User: The target is an excalibur calcium-binding domain-containing protein from Erysipelothrix.

Target sequence: MHTEEKVVLNETPFENIEETDDSLLESESYQKQVGKIGIDETRKQLVYRDDSLYKESIISKKNLQPKTDAIWVKGTKPIPLTPTIQATLAVESVNQAFAKTEVKSEYYKNCTELRKVYPSSVGSDHAAYRLPLDRDRDGWACEAKGN

Starting minibinder: GMEEAEREAERQIREYIDSRNRMMDAIEARIRAEFKAMGNRVVAAIMAKMSRARREFVKGNQKIITIPRQ

Predicted starting complex, target first:
């Protein structure tokens, strides 16, 4: 009869904990706390009789390294958009749409199409205005309900 | 003797833990550097890649040390 002891080390992954900070831009996001994997020890005794495993029992369990989750701070400060920057971004998007449609008379079949270019309503002096698009005839075409 | 085997096992455990910590830290540092190099603005993508790397790093991993006893 002989015995041996097995030390079994098992690992546990760590997770991210997200925190937010509205004083930081998203590009300024950072890791506040580095994580560590969890490592546990289990010791087992194995007793052999005639070279056959006779008994296997757990001797002890120990947490050698507790899992530490990472803490990630996400910046949520809005990107400050000047009127010029907003206009540039909007112009690039609209230029691509106009290059596809090439509209001089600004005809739109329905409010779905008109709202792709003018997300707010258009007034009666606008080139895109048509009476069929102004259901309640208040001088504003393709208004959101309840305005 | 058995005391020497026990001390050797304890040394192996410490070296194993240190090695695993260094390897995990290096993997995460490389992923962070990769996203910084691309001018990464998407925190969710970083977190998802890190979570996958952590799970794969530990997936099925188990260290076994045998201590002969009498």
């Amino acid at each position: 009869m002989h015995t041996e002891e097995k030390v079994v080390l098992n690992e546990t992954p760590f997770e991210n904990i997200e925190e937010t900070d509205d004083s930081l831009l998203e590009s300024e996001s950072y890791q506040k706390q580095v994580g560590k994997i969890g490592i546990d020890e289990t010791r087992k005794q194995l007793v052999y009789r005639d070279d056959s495993l006779y008994k296997e029992s757990i001797i002890s369990k120990k947490n050698l390294q507790p899992k530490t989750d990472a803490i990630w701070v996400k910046g949520t400060k809005p990107i400050p958009l000047t009127p010029t920057i907003q206009a540039t971004l909007a112009v690039e998007s609209v230029n691509q749409a106009f290059a596809k449609t090439e509209v001089k008379s600004e005809y739109y079949k329905n409010c779905t199409e008109l709202r792709k270019v003018y997300p707010s309503s258009v007034g009666s002096d606008h080139a895109a205005y048509r009476l069929p698009l102004d259901r309640d005839r208040d001088g504003w075409a393709c208004e959101a309900k309840g305005n | 003797g058995m005391e020497e085997a026990e001390r050797e096992a304890e040394r192996q455990i410490r070296e194993y833990i240190d090695s695993r910590n260094r390897m995990m830290d290096a993997i995460e540092a490389r992923i962070r550097a990769e996203f910084k190099a691309m001018g990464n603005r998407v925190v969710a993508a970083i977190m998802a890649k890190m979570s996958r790397a952590r799970r794969e790093f530990v997936k099925g991993n188990q260290k076994i040390i045998t201590i002969p006893r009498q």

Reply: All structures and effects on binding described here are computed predictions, not laboratory measurements.

User: Would ordering E28Q give me a better binder than the starting design?

Reply: Yes, a better binder is predicted. In the first helix, E28 rests against target F14. The binder repositions with Q28, which hydrogen-bonds to target Q31 and the G35 backbone. An amide can donate hydrogen bonds where a carboxylate cannot, which may explain the gain. Binder Y16 also reaches target Y118, and binder M23 reaches target H126 and A127. This variant becomes the current lead.

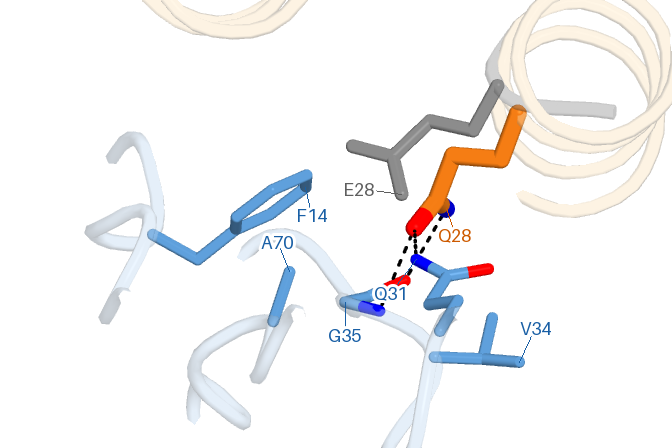
E28Q near target F14, Q31 and G35, with the old side chain gray, the new one orange and target residues blue. Only one of the repeated predictions is pictured each time, with dashes for its possible hydrogen bonds; only those that persist from model to model count as bonds in the text.

User: Does E6D strengthen the binder's hold on the target?

Reply: No, predicted binding stays roughly where it was. The shorter aspartate gives up this first-helix position's salt bridge with target R43, but also avoids the like charge of target E5, so the effects may cancel. The newly gained Y16 and M23 contacts disappear at no evident cost.

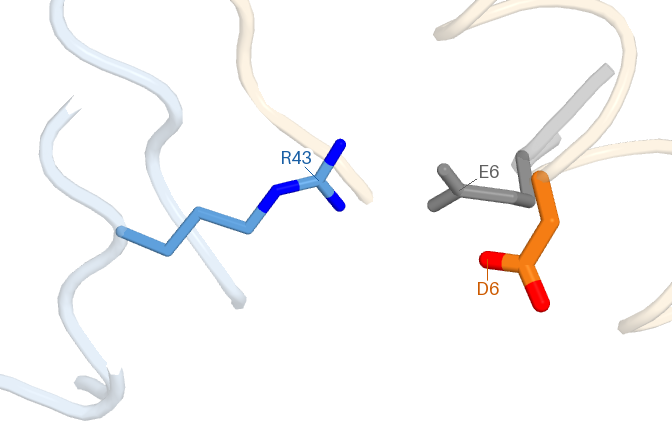
E6D beside target R43.

User: Is the I64W variant stronger or weaker than the current lead?

Reply: Neither; it is predicted to bind equivalently. On the binder's strand, I64 touches target K6, V8 and P119 and makes a backbone hydrogen bond with V117. Tryptophan retains only K6 and V8, so its extra bulk seems to buy nothing.

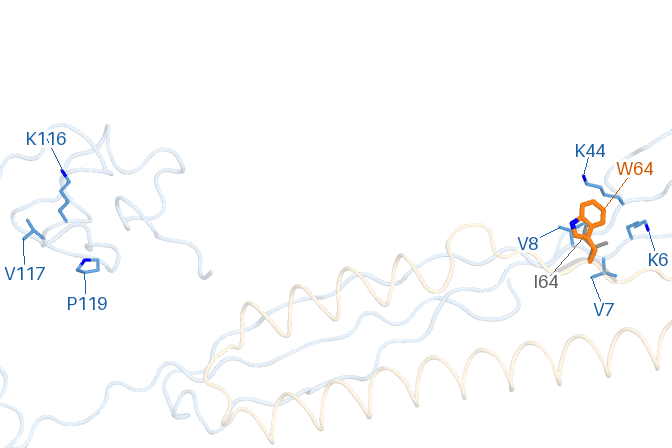
I64W with target K6, V8, V117 and P119.

User: Would I64M be a better one to order?

Reply: No, expect an equivalent binder. Flexible methionine also keeps target K6 and V8 while losing V117 and P119. Together, these variants suggest that the position accepts hydrophobic side chains of quite different shapes.

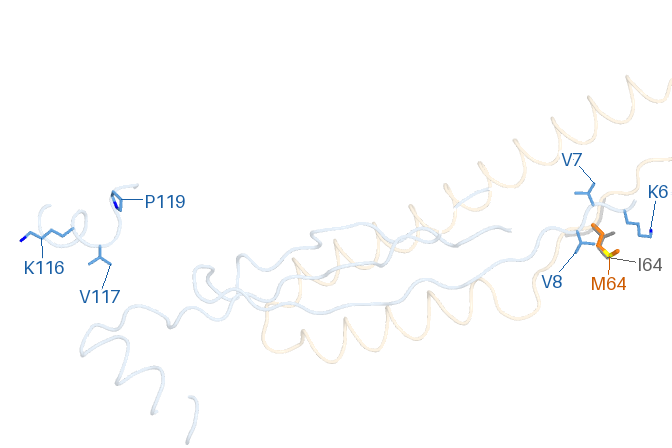
I64M with target K6, V8, V117 and P119.

User: Does R30K tighten binding?

Reply: No, computed binding is about the same. Neither arginine nor lysine makes a lasting target contact from this spot in the first helix, and the substitution preserves the positive charge.

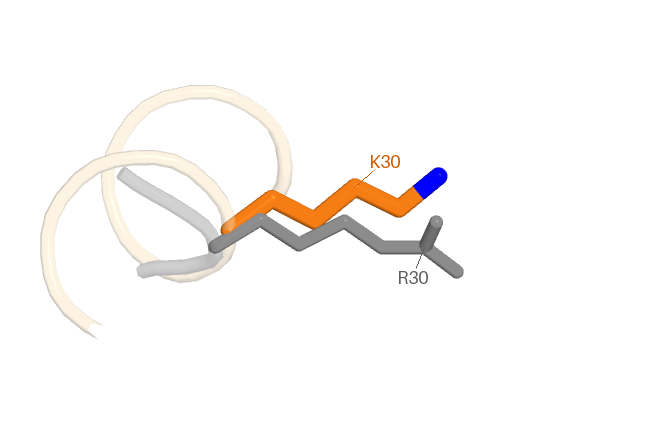
R30K, with no target residue close enough to draw.

User: Which describes R30E, stronger or weaker?

Reply: Neither; the prediction is equivalent binding. Glutamate makes no persistent target contact either. Since even a reversal is tolerated, charge here appears unimportant in the current lead.

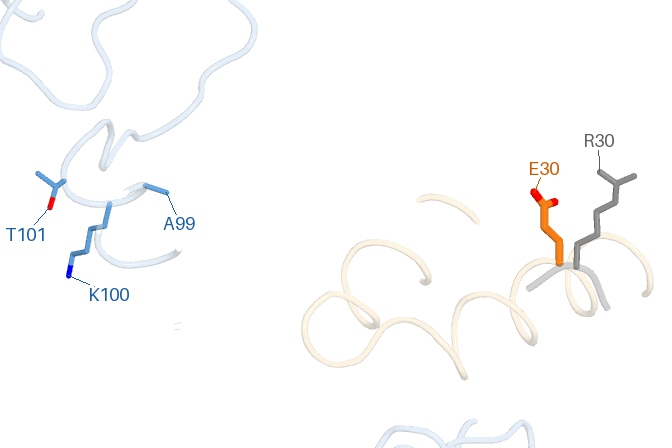
R30E near target A99, K100 and T101.

User: Would ordering Q62F get me a better binder?

Reply: No, an equivalent one is predicted. Q62, in the loop before the binder's strand, touches target V8, N10 and P119 and hydrogen-bonds to N10. Phenylalanine only leans against N10, so the other contacts look dispensable.

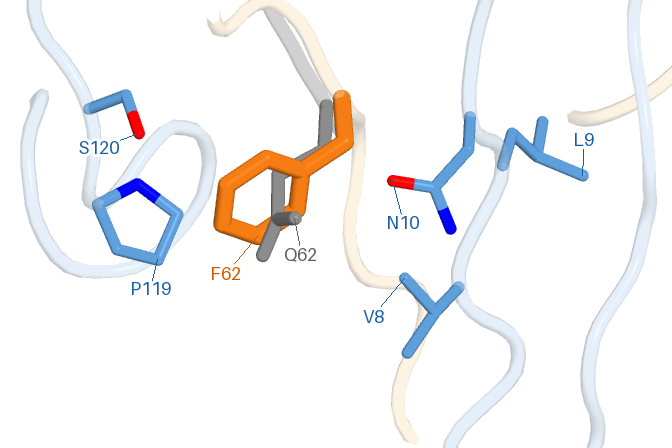
Q62F with target V8, N10 and P119.

User: Does I65T strengthen the hold?

Reply: No, modelled binding remains about level. This strand residue pairs with target V7 through backbone hydrogen bonding. Threonine keeps that pairing and adds side-chain contact with V7. Both residues are beta-branched and suit strands, which probably makes them interchangeable.

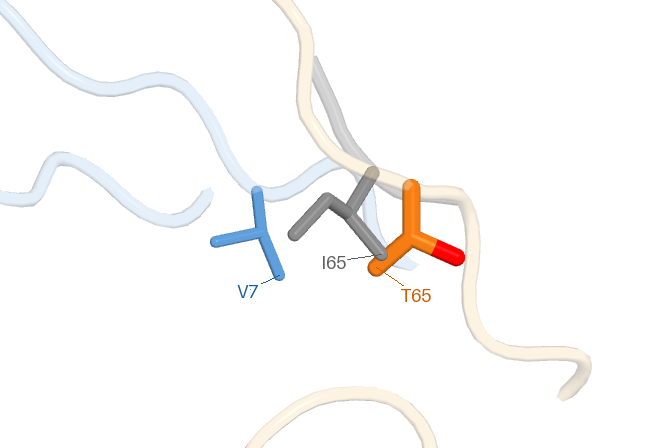
I65T beside target V7.

User: Is R32K stronger or weaker than the current lead?

Reply: Neither, according to the prediction. From the first helix, R32 hydrogen-bonds to target Q31 and lies against Q31 and W72. Lysine keeps only W72, suggesting that the hydrogen bond contributes little.

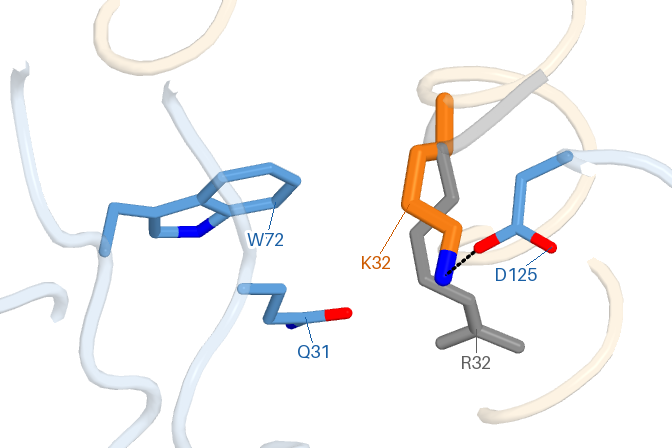
R32K with target Q31 and W72.

User: Would R20P give me a better binder?

Reply: No, a worse binder is predicted. R20, midway along the first helix, forms a salt bridge with target E11. Proline merely touches target E11 and I37, and the binder shifts. Proline lacks the backbone NH that a helix needs, so distortion is a plausible cause, alongside the lost bridge. The current lead keeps R20.

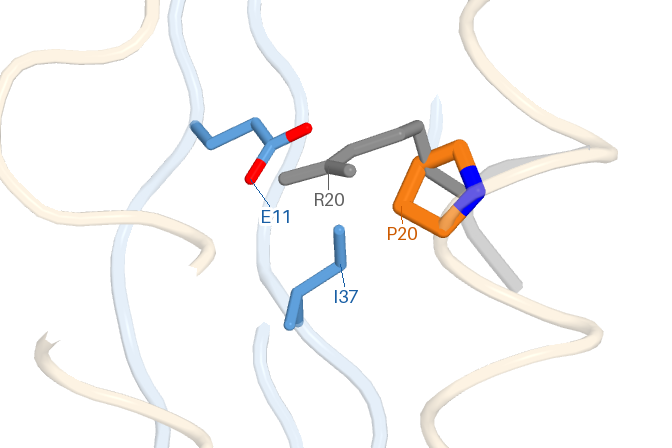
R20P with target E11 and I37.

User: Does R32F improve the grip on the target?

Reply: No, predicted binding hardly moves. Phenylalanine loses arginine's hydrogen bond to target Q31 but sits against Y30, Q31 and W72. Arginine, lysine and phenylalanine all reach W72, so nonpolar contact there may matter more than charge.

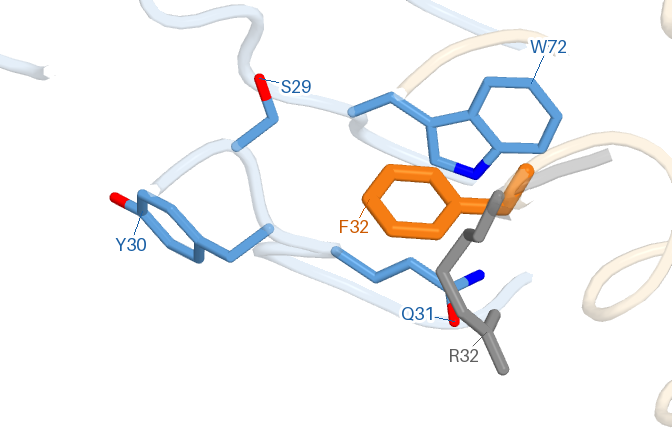
R32F with target Y30, Q31 and W72.

User: Does R20L come out stronger or weaker?

Reply: Neither; it is expected to bind equivalently. Leucine trades the salt bridge with target E11 for hydrophobic contact with I37 and I39, while binder R54 takes up a bridge to E11. Helix-friendly leucine thus replaces arginine without penalty, which points to backbone disruption as proline's likely problem.

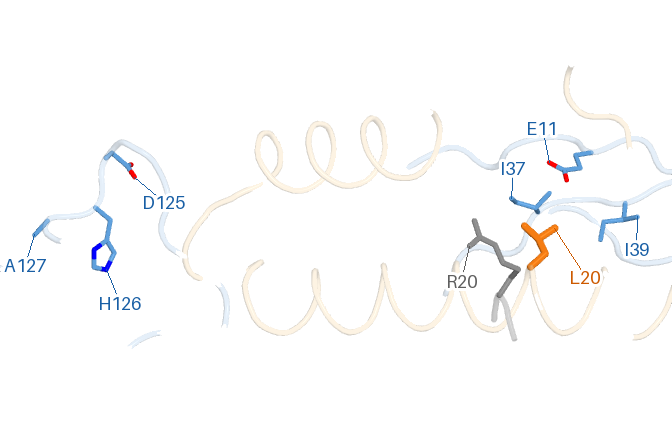
R20L with target E11, I37 and I39.

User: Would ordering N61M improve on what I have?

Reply: No, it models as an equivalent binder. In the loop before the strand, N61 touches target E11. Methionine keeps that contact, adds a backbone hydrogen bond with E11 and reaches target V122 and H126. Losses elsewhere, including binder M50 against target W72, may offset these additions.

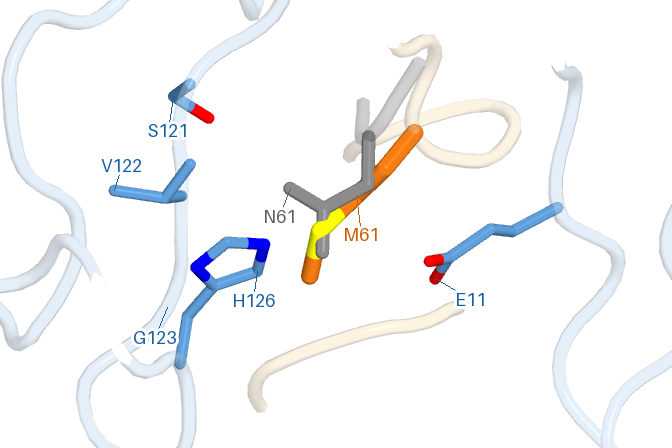
N61M with target E11, V122 and H126.

User: Does K59I strengthen binding?

Reply: No, binding is predicted to stay about where it was. K59, in the same loop, lies against target W140, whereas isoleucine finds no stable partner. The W140 contact seems to carry little weight.

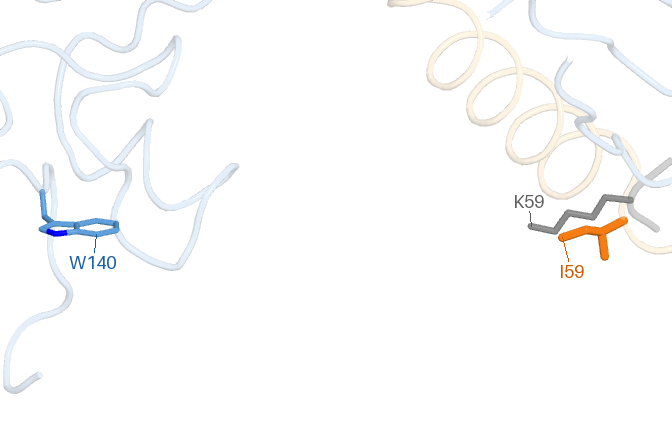
K59I near target W140.

User: Which fits E10R, a stronger binder or a weaker one?

Reply: Neither; computed binding is equivalent. E10 in the first helix forms a salt bridge with target R43, and arginine makes no lasting contact. As with E6D, giving up a bridge to R43 costs little, perhaps because water competes for these charges.

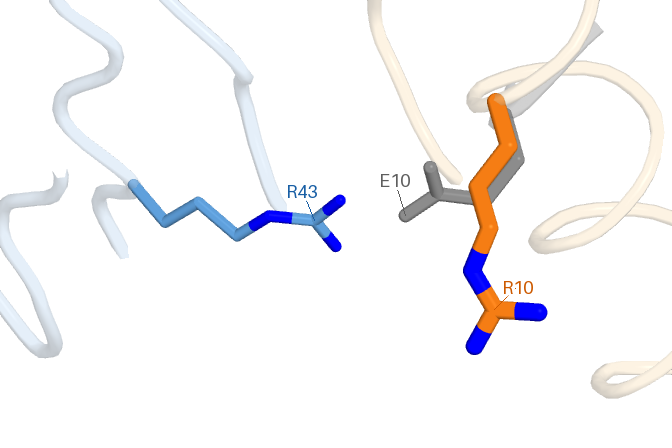
E10R near target R43.

User: Would I31L give me a better binder?

Reply: Yes, a better one is predicted. Both isoleucine and leucine touch target W72 from the first helix. Elsewhere, binder M24 gains target I37 and binder Q28 gains target F14, but that also happens with N61M, so the contacts do not clearly explain the result. Leucine favors helices more than isoleucine does and may seat this segment better. This variant, carrying E28Q and I31L, becomes the current lead.

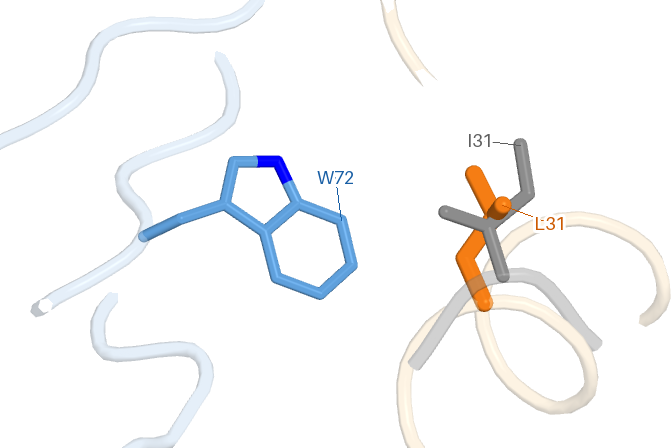
I31L beside target W72.

User: Does R54V strengthen the hold on the target?

Reply: Yes, predicted binding strengthens greatly. In the current lead, R54 on the second helix has no dependable target contact. Valine settles against target P13 and F14, and a compact hydrophobic group probably suits those rings better than a long charged chain. The binder also shifts, bringing its N40 to target S27 and its R41 to target E26, while its R32 leaves target W72. R54V joins the current lead.

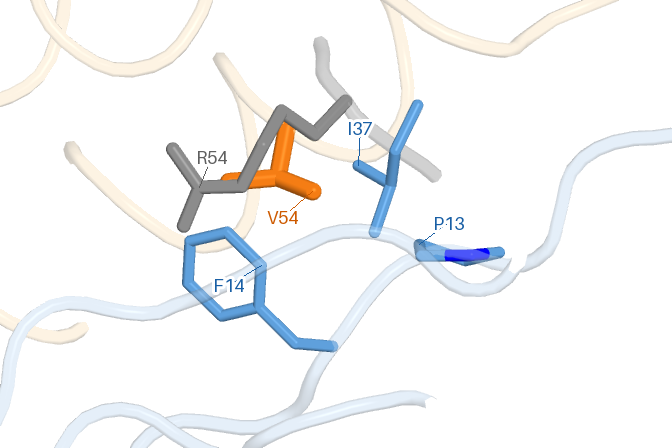
R54V with target P13, F14 and I37.

User: Is N61Y stronger or weaker than that?

Reply: Neither; equivalent binding is predicted. Binder N61 now hydrogen-bonds to target E11, which tyrosine only grazes. With methionine also tolerated earlier, this loop position seems not to need a particular side chain.

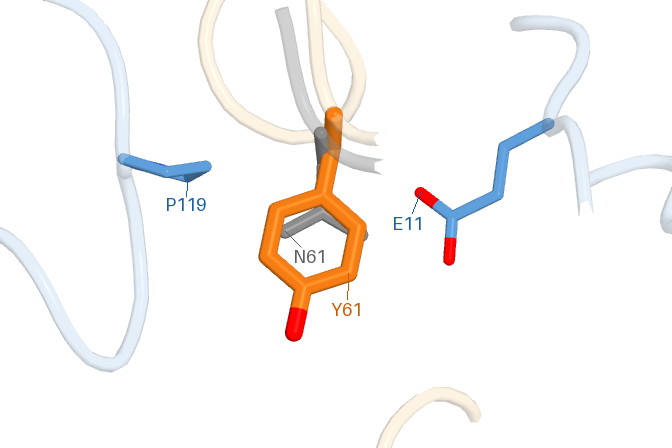
N61Y with target E11 and P119.

User: Would ordering K59Y give me a better binder?

Reply: No, expect an equivalent one. Binder K59 now touches target S120 and hydrogen-bonds to it through its own backbone. Tyrosine holds no consistent contact, so, as with isoleucine, losing lysine's interactions appears harmless.

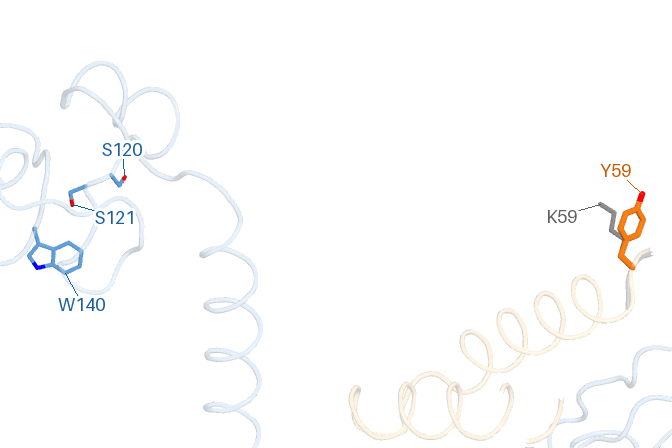
K59Y near target S120, S121 and W140.

User: Which design is best overall?

Reply: The one combining E28Q, I31L and R54V. It is predicted to bind far better than the starting design, and its interface is modelled with confidence.

Final sequence: GMEEAEREAERQIREYIDSRNRMMDAIQARLRAEFKAMGNRVVAAIMAKMSRAVREFVKGNQKIITIPRQ

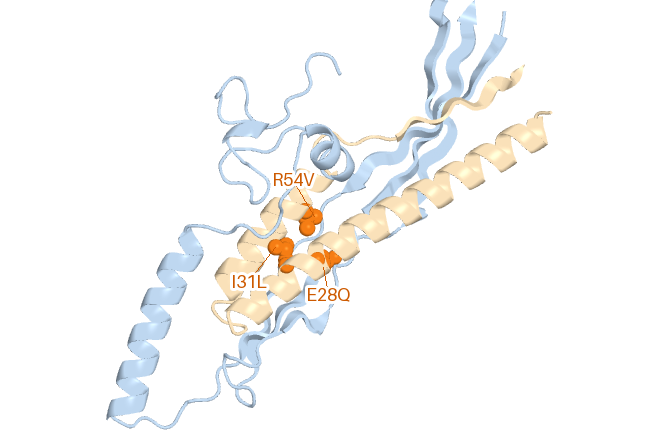
The final complex, with the target pale blue, the binder pale orange and the substituted side chains as orange spheres.

User: What does this target want from a binder?

Reply: The predictions favor a strand paired along the target's edge, with helices covering the neighboring hydrophobic surfaces. Binder K63, I65, I67 and R69 make backbone hydrogen bonds with target L9, V7, E5 and T3. Binder I13 and Y16 cover target L9, I17 meets target I39 and L64, and F35, I46, M47 and M50 gather around target W72. These contacts appear to carry the interface, though of those binder positions only 65 is varied.

The clearest preference is for a compact hydrophobic residue, valine, at binder position 54, against target P13 and F14. Glutamine is favored over glutamate at 28, where it can hydrogen-bond to target Q31 and G35, and leucine over isoleucine at 31. Position 20 accepts helix-compatible arginine or leucine.

The predictions argue against proline at 20 and against leaving a long charged side chain at 54. They show no benefit from the substitutions tried at binder positions 6, 10, 30, 32, 59, 61, 62, 64 and 65, where gaining or losing a contact makes little difference.